# Mutations in a minibinder against a rubrerythrin diiron-binding domain

The binder covers a largely helical surface of a bacterial rubrerythrin diiron-binding domain-containing protein. Leucines and a tyrosine lie in the middle of this surface, with polar and charged side chains around them. The structures described here, and every gain, loss or tie, come from computation rather than measurement.

Target sequence: MKEDEPGILELLIRHELAIKQLYERYGVAFTEHKDFWQRLAEDEQRHADVLGTLRPEPSINRTLLQESQIKPQAIKLSIGYVESQAERAQKGNINLLQALSIAKDLESALLEKQFSKLSNVASKEMRAILMDLAIETERHRNAVVEMLNAQKQ

Starting binder, 90 residues: MSRKRSEDDEDEFEFLIELFRMFLGGLSPEVKEEAEELLEELEKKIKRNGDGEEAEELFEEFIEEVEEVFEEYGEPFPEEFKAALEIFFN

The binder's first helix runs from target Q69 and K71, past L110 and L106, to Y81. The loop that follows meets target R88 and S101, the second helix reaches D105, and the fourth rests against K71, Q73 and L77. All mutations are in the binder, and each variant is built on and compared with the best design so far.

## M22L and E80Y

M22, in the first helix, packs against target S78 and L106, while E80, in the fourth, lies on target L77. With both mutated, the design ranks about level with the start, which is retained. L22 contacts target Y81, D105 and L106, and Y80 touches L77 and Y81. Binder F15 and L19 give up some packing, which may offset the additions.

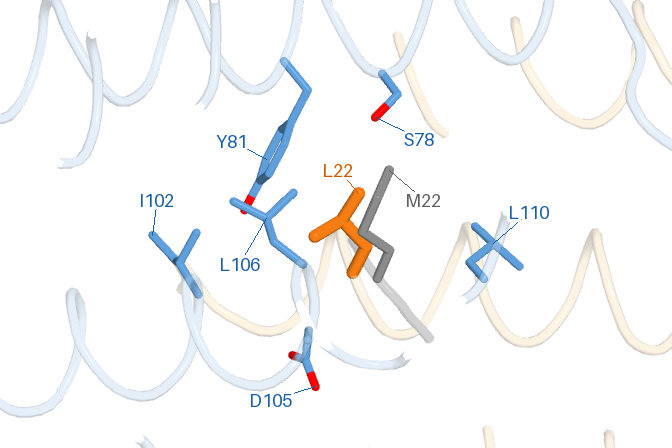
M22L near target S78, Y81, D105 and L106, with the old side chain in gray, the new one in orange and target residues in blue. The close-ups each come from a single predicted structure, whose polar contacts are dashed; some don't hold up in repeat predictions, and the text doesn't count them.

## D11N and R21Q

In the first helix, D11 touches target Q69 and forms a salt bridge with K117, whereas R21 only grazes target D105. The pair of mutations is predicted to strengthen binding, and both are kept. Q21 hydrogen-bonds to D105, and the backbones of binder N11 and F15 bond to Q69. These bonds may outweigh the loss of two salt bridges, to target K117 and K71, although neither mutation can be credited alone.

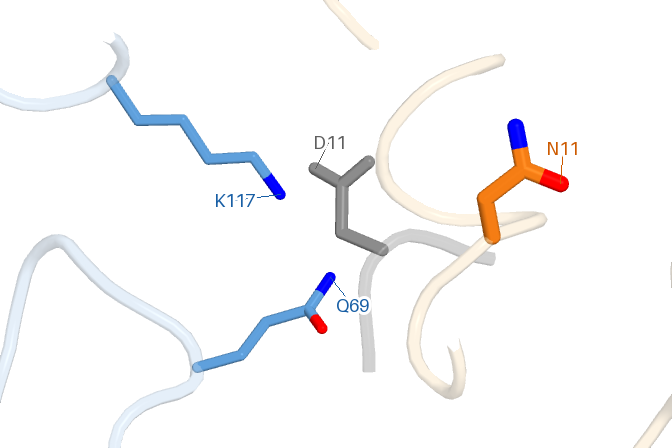
D11N with target Q69 and K117.

## A84L and I87L

Both sites are in the fourth helix, where A84 scarcely reaches target L77 and I87 packs against K71, Q73, A74 and L77. This variant falls far behind in the prediction. L84 does pack on L77, but L87 retains only Q73 and A74, and the first helix loses hydrogen bonds to target Q69 and D105. The changes in bulk and branching may shift how the whole binder sits.

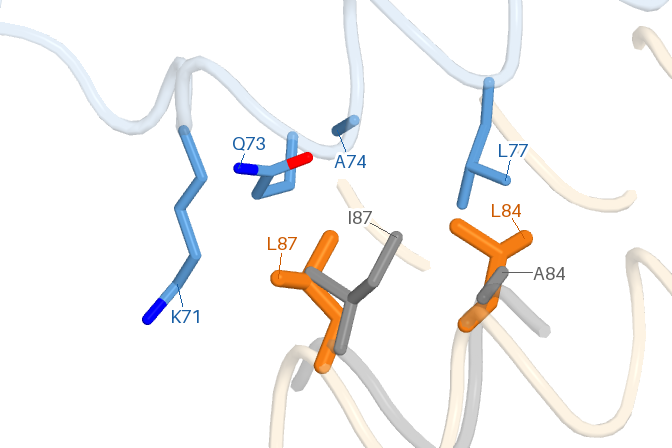
I87L and A84L with target K71, Q73, A74 and L77.

## F15Q and S28E

F15, in the first helix, packs against target Q69, I70, L110, L111 and Q114. S28, in the following loop, has no stable partner. The modelled interaction gets stronger, and this becomes the best design so far. Q15 still touches L110 and hydrogen-bonds to the target backbone at Q69 and K71, while E28 bonds to target N95 and rests on Q98. An amide plausibly suits the exposed backbone of a target loop, but the gain could come from either site.

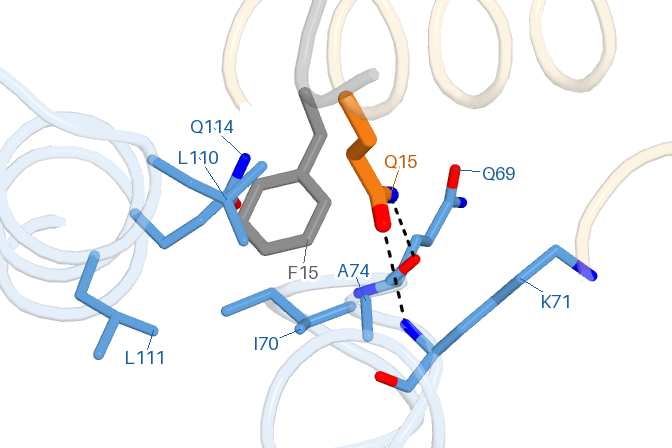
F15Q with target Q69, I70, K71, L110, L111 and Q114.

## G25S

G25 ends the first helix, its backbone hydrogen-bonded to target S101. The serine variant scores below the best design so far. S25 keeps that bond, adds one to target Y81 and packs against I102 and D105. However, binder L27 loses its backbone bond to S101, and E28 leaves target N95 and Q98. Even a small side chain here seems to displace the neighbouring loop.

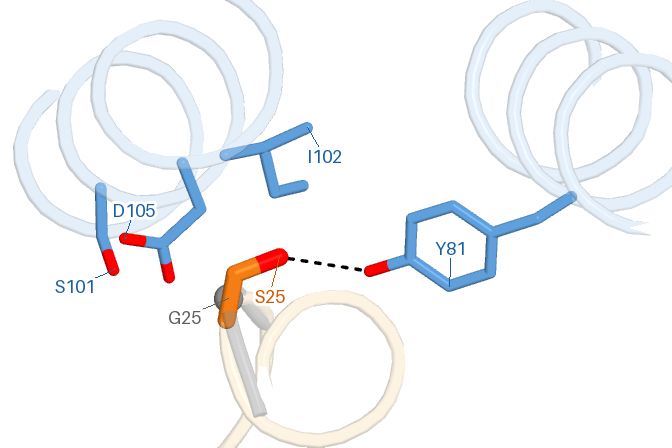
G25S with target Y81, S101, I102 and D105.

## Q21R and G25S

Q21 packs and hydrogen-bonds against target D105, and G25 bonds to target S101. Mutating both is predicted to weaken binding. R21 hardly touches D105 despite their opposite charges. S25 makes the same contacts as before, and binder L27 again loses its bond to S101. Serine alone already lowers the ranking, so the arginine's share is unclear.

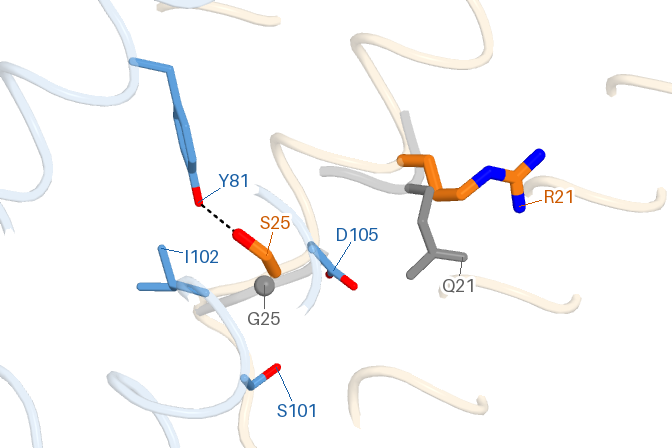
G25S and Q21R with target Y81, S101, I102 and D105.

## E14L and E75S

E14, in the first helix, forms a salt bridge with target K113. E75, in a loop, forms one with target R88 and hydrogen-bonds to Q98. The variant ranks lower. Neither L14 nor S75 finds a lasting contact, so the loss of two charge pairs is a likely cause, though their separate costs are unknown.

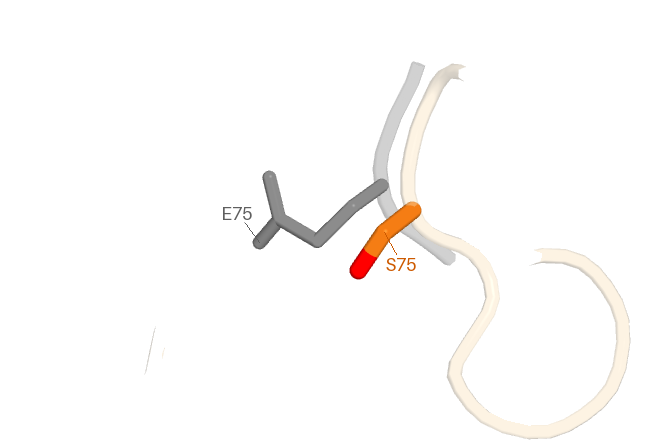
E75S, with the old binder overlaid on the new pose and no target residue near enough to draw.

## M22K and F88Q

M22 sits against target S78, Y81 and L106, and F88, in the fourth helix, covers target K71 and A74. This variant scores far below the best design so far, and no reliable bound arrangement is obtained. Placing a charge among largely nonpolar neighbours is probably costly, as may be removing the aromatic ring.

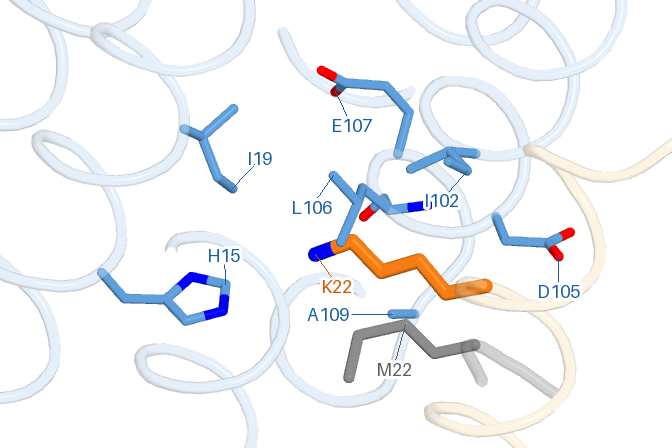
M22K overlaid on the earlier design's pose, with target residues including I102, D105, L106 and E107.

## Q21R and E80N

Q21 bonds to target D105, and E80 now lies along both target L77 and Y81. With these mutations the modelled interaction gets weaker. R21 again only brushes D105, N80 barely reaches Y81, and binder L27 and E28 lose contacts. Asparagine may be too short to pack as glutamate does, but its effect cannot be separated from the arginine's.

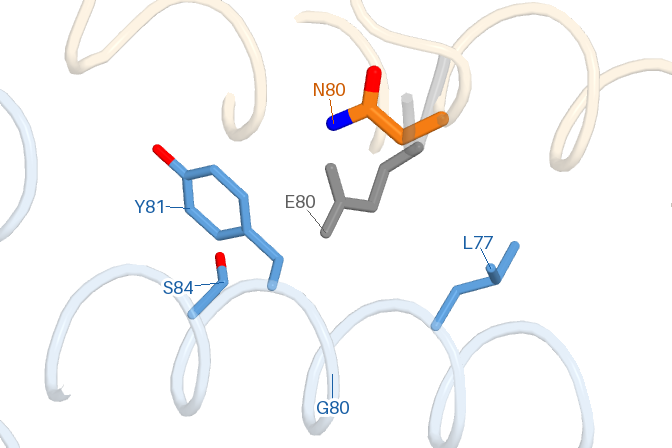
E80N with target L77, G80, Y81 and S84.

## D8V

D8, early in the first helix, makes only glancing contact with target Q69. Valine leaves the ranking essentially unchanged and is not kept. V8 is just as distant from the target, suggesting that this position contributes little.

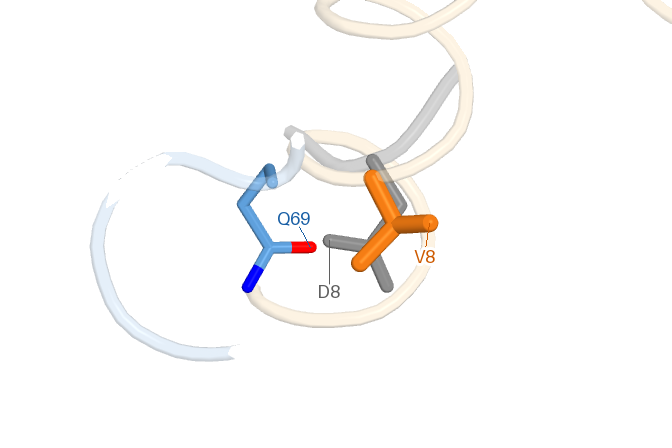
D8V with target Q69.

## P76Y and E80L

P76, a loop residue, lies just within reach of target R88, and E80 packs against target L77 and Y81. The variant ranks far lower, with no dependable model of the complex. Proline may hold the loop in shape, or leucine may fit poorly at position 80, but there are no contacts to decide between these explanations.

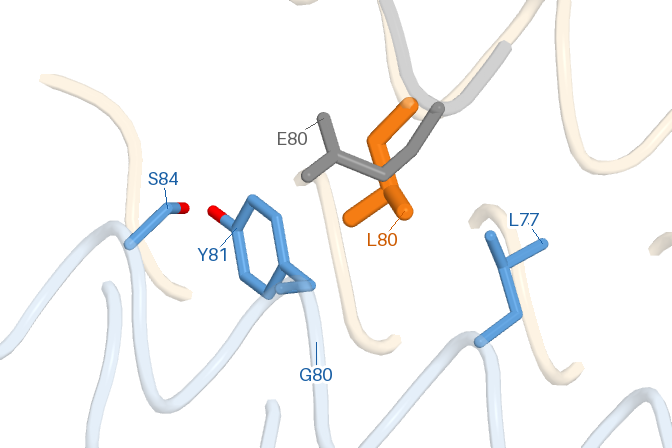
E80L overlaid on the earlier design's pose, with target L77, G80, Y81 and S84.

## E75H and F88L

E75 pairs with target R88 and Q98, while the binder's F88 rests on target K71 and A74. Predicted binding weakens greatly, and the binder's placement becomes uncertain. Histidine lacks the negative charge that complements arginine, and leucine offers less surface than phenylalanine. Either could contribute.

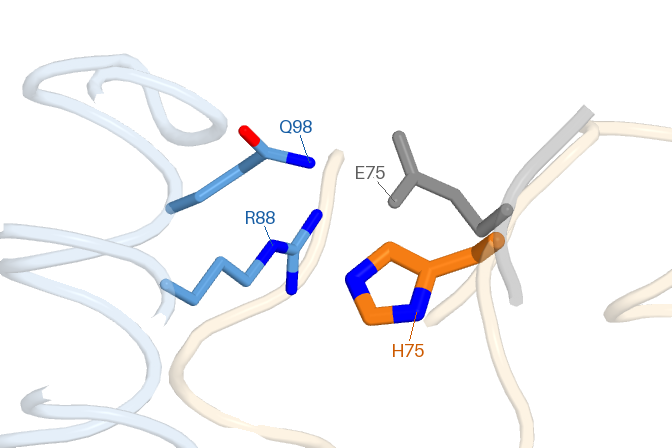
E75H overlaid on the earlier design's pose, with target R88 and Q98.

## E75Q

This mutation removes the charge of E75, the partner of target R88 and Q98, while nearly preserving its shape. The variant comes out behind in the prediction. Q75 holds no steady contact, and binder E18 and Q21 lose their contacts with target L110 and D105. The carboxylate itself therefore appears to matter, consistent with the serine and histidine variants.

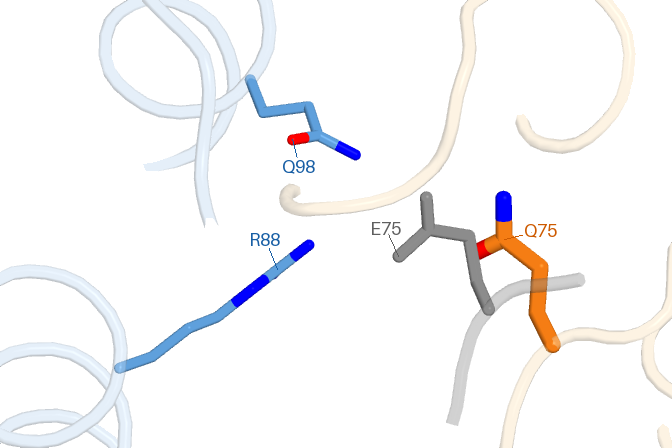
E75Q with target R88 and Q98.

## Q15E and E80L

Q15 hydrogen-bonds to the target backbone at Q69 and K71 and touches L110, and E80 spans target L77 and Y81. The modelled interaction becomes much weaker. E15 only packs against target A74, and L80 keeps only Y81. Glutamate cannot donate hydrogen bonds to backbone carbonyls, which may explain the lost bonds. However, both variants containing E80L fare very poorly, so leucine may share the responsibility.

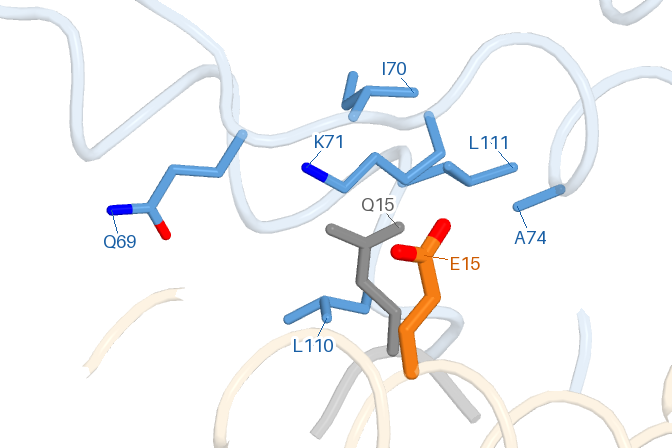
Q15E with target Q69, I70, K71, A74, L110 and L111.

## F23L

F23, in the first helix, packs against target L77 and Y81. The leucine variant comes out ahead in the prediction and is carried forward. L23 touches only Y81, while binder M22 loses a backbone bond to Y81 and P29 loses contact with target K152. The contacts do not explain the gain, although a smaller side chain might seat more easily.

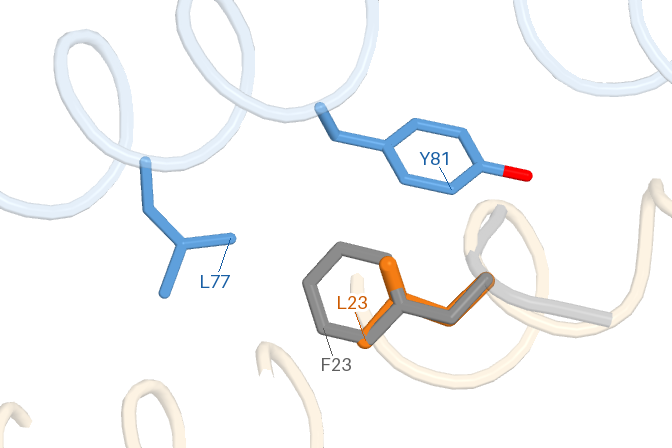
F23L with target L77 and Y81.

## G25S with L23 in place

The backbone of G25 now hydrogen-bonds to both target S101 and the backbone of I102. Serine ranks lower in this background too. S25 bonds to target Y81 and packs against I102 and D105, but the backbone bond to I102 disappears. Binder L27 and K32 each lose a bond to S101, and E75 loses its salt bridge to target R88. Crowding is again the likely reason.

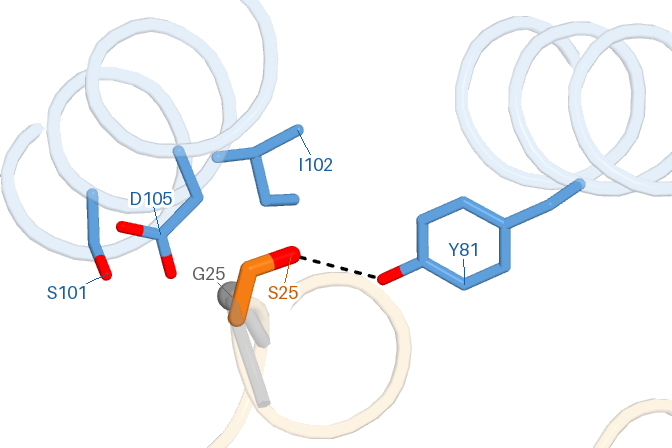
G25S with target Y81, S101, I102 and D105.

## G25V

Valine puts a branched, nonpolar side chain where G25 meets target S101 and I102. The variant scores far below the best design so far and yields no trustworthy docked structure. Together with the serine results, this suggests a gap that suits only glycine, with the penalty growing with side-chain size.

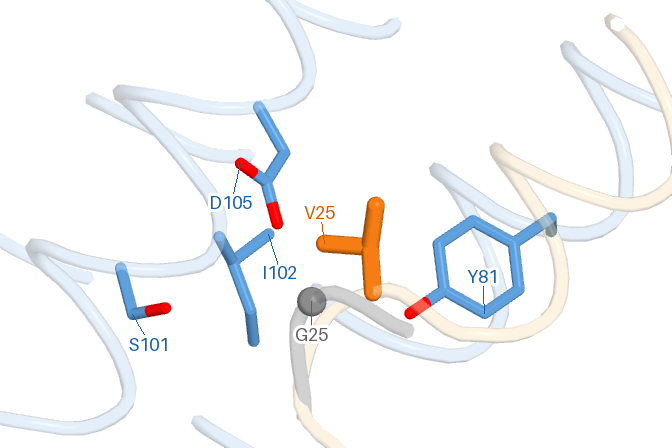
G25V overlaid near target Y81, S101, I102 and D105.

## The resulting design

The best design overall carries D11N, F15Q, R21Q, F23L and S28E. It ranks far above the start, and its interface is predicted with confidence.

Final sequence: MSRKRSEDDENEFEQLIELFQMLLGGLEPEVKEEAEELLEELEKKIKRNGDGEEAEELFEEFIEEVEEVFEEYGEPFPEEFKAALEIFFN

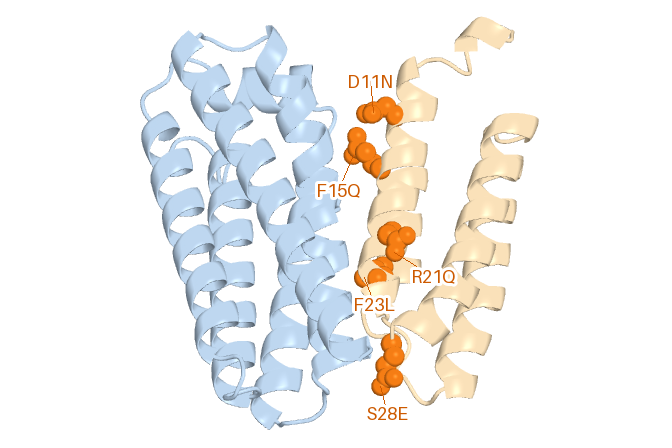
The whole final complex, with the target in pale blue, the binder in pale orange and side chains that differ from the start as orange spheres.

## What this target asks of a binder

The single mutations give the clearest guidance. The predictions favor glycine at binder position 25, letting the backbone approach target S101 and I102, and glutamate at 75, opposite target R88 and Q98. They also prefer leucine to phenylalanine at 23, against target Y81.

Paired mutations suggest, less firmly, that polar groups suit the edges: N11 and Q15 beside the target's Q69 loop, Q21 at target D105, and E28 at target N95. Binder E12 and K32, never varied, add salt bridges to target K71 and D105. The remaining packing comes mainly from binder M22 on target Y81 and L106, E80 on L77 and Y81, and I87 and F88 along the target's K71 to L77 stretch.

The predictions argue against serine or valine at 25 and against neutralizing 75. They also caution against a charge at 15 or 22, arginine at 21, leucine at 80, and reshaping 76, 84, 87 or 88, although each of these appears only alongside another mutation. Extra contacts at one residue are not enough to improve predicted binding when neighbouring hydrogen bonds are lost.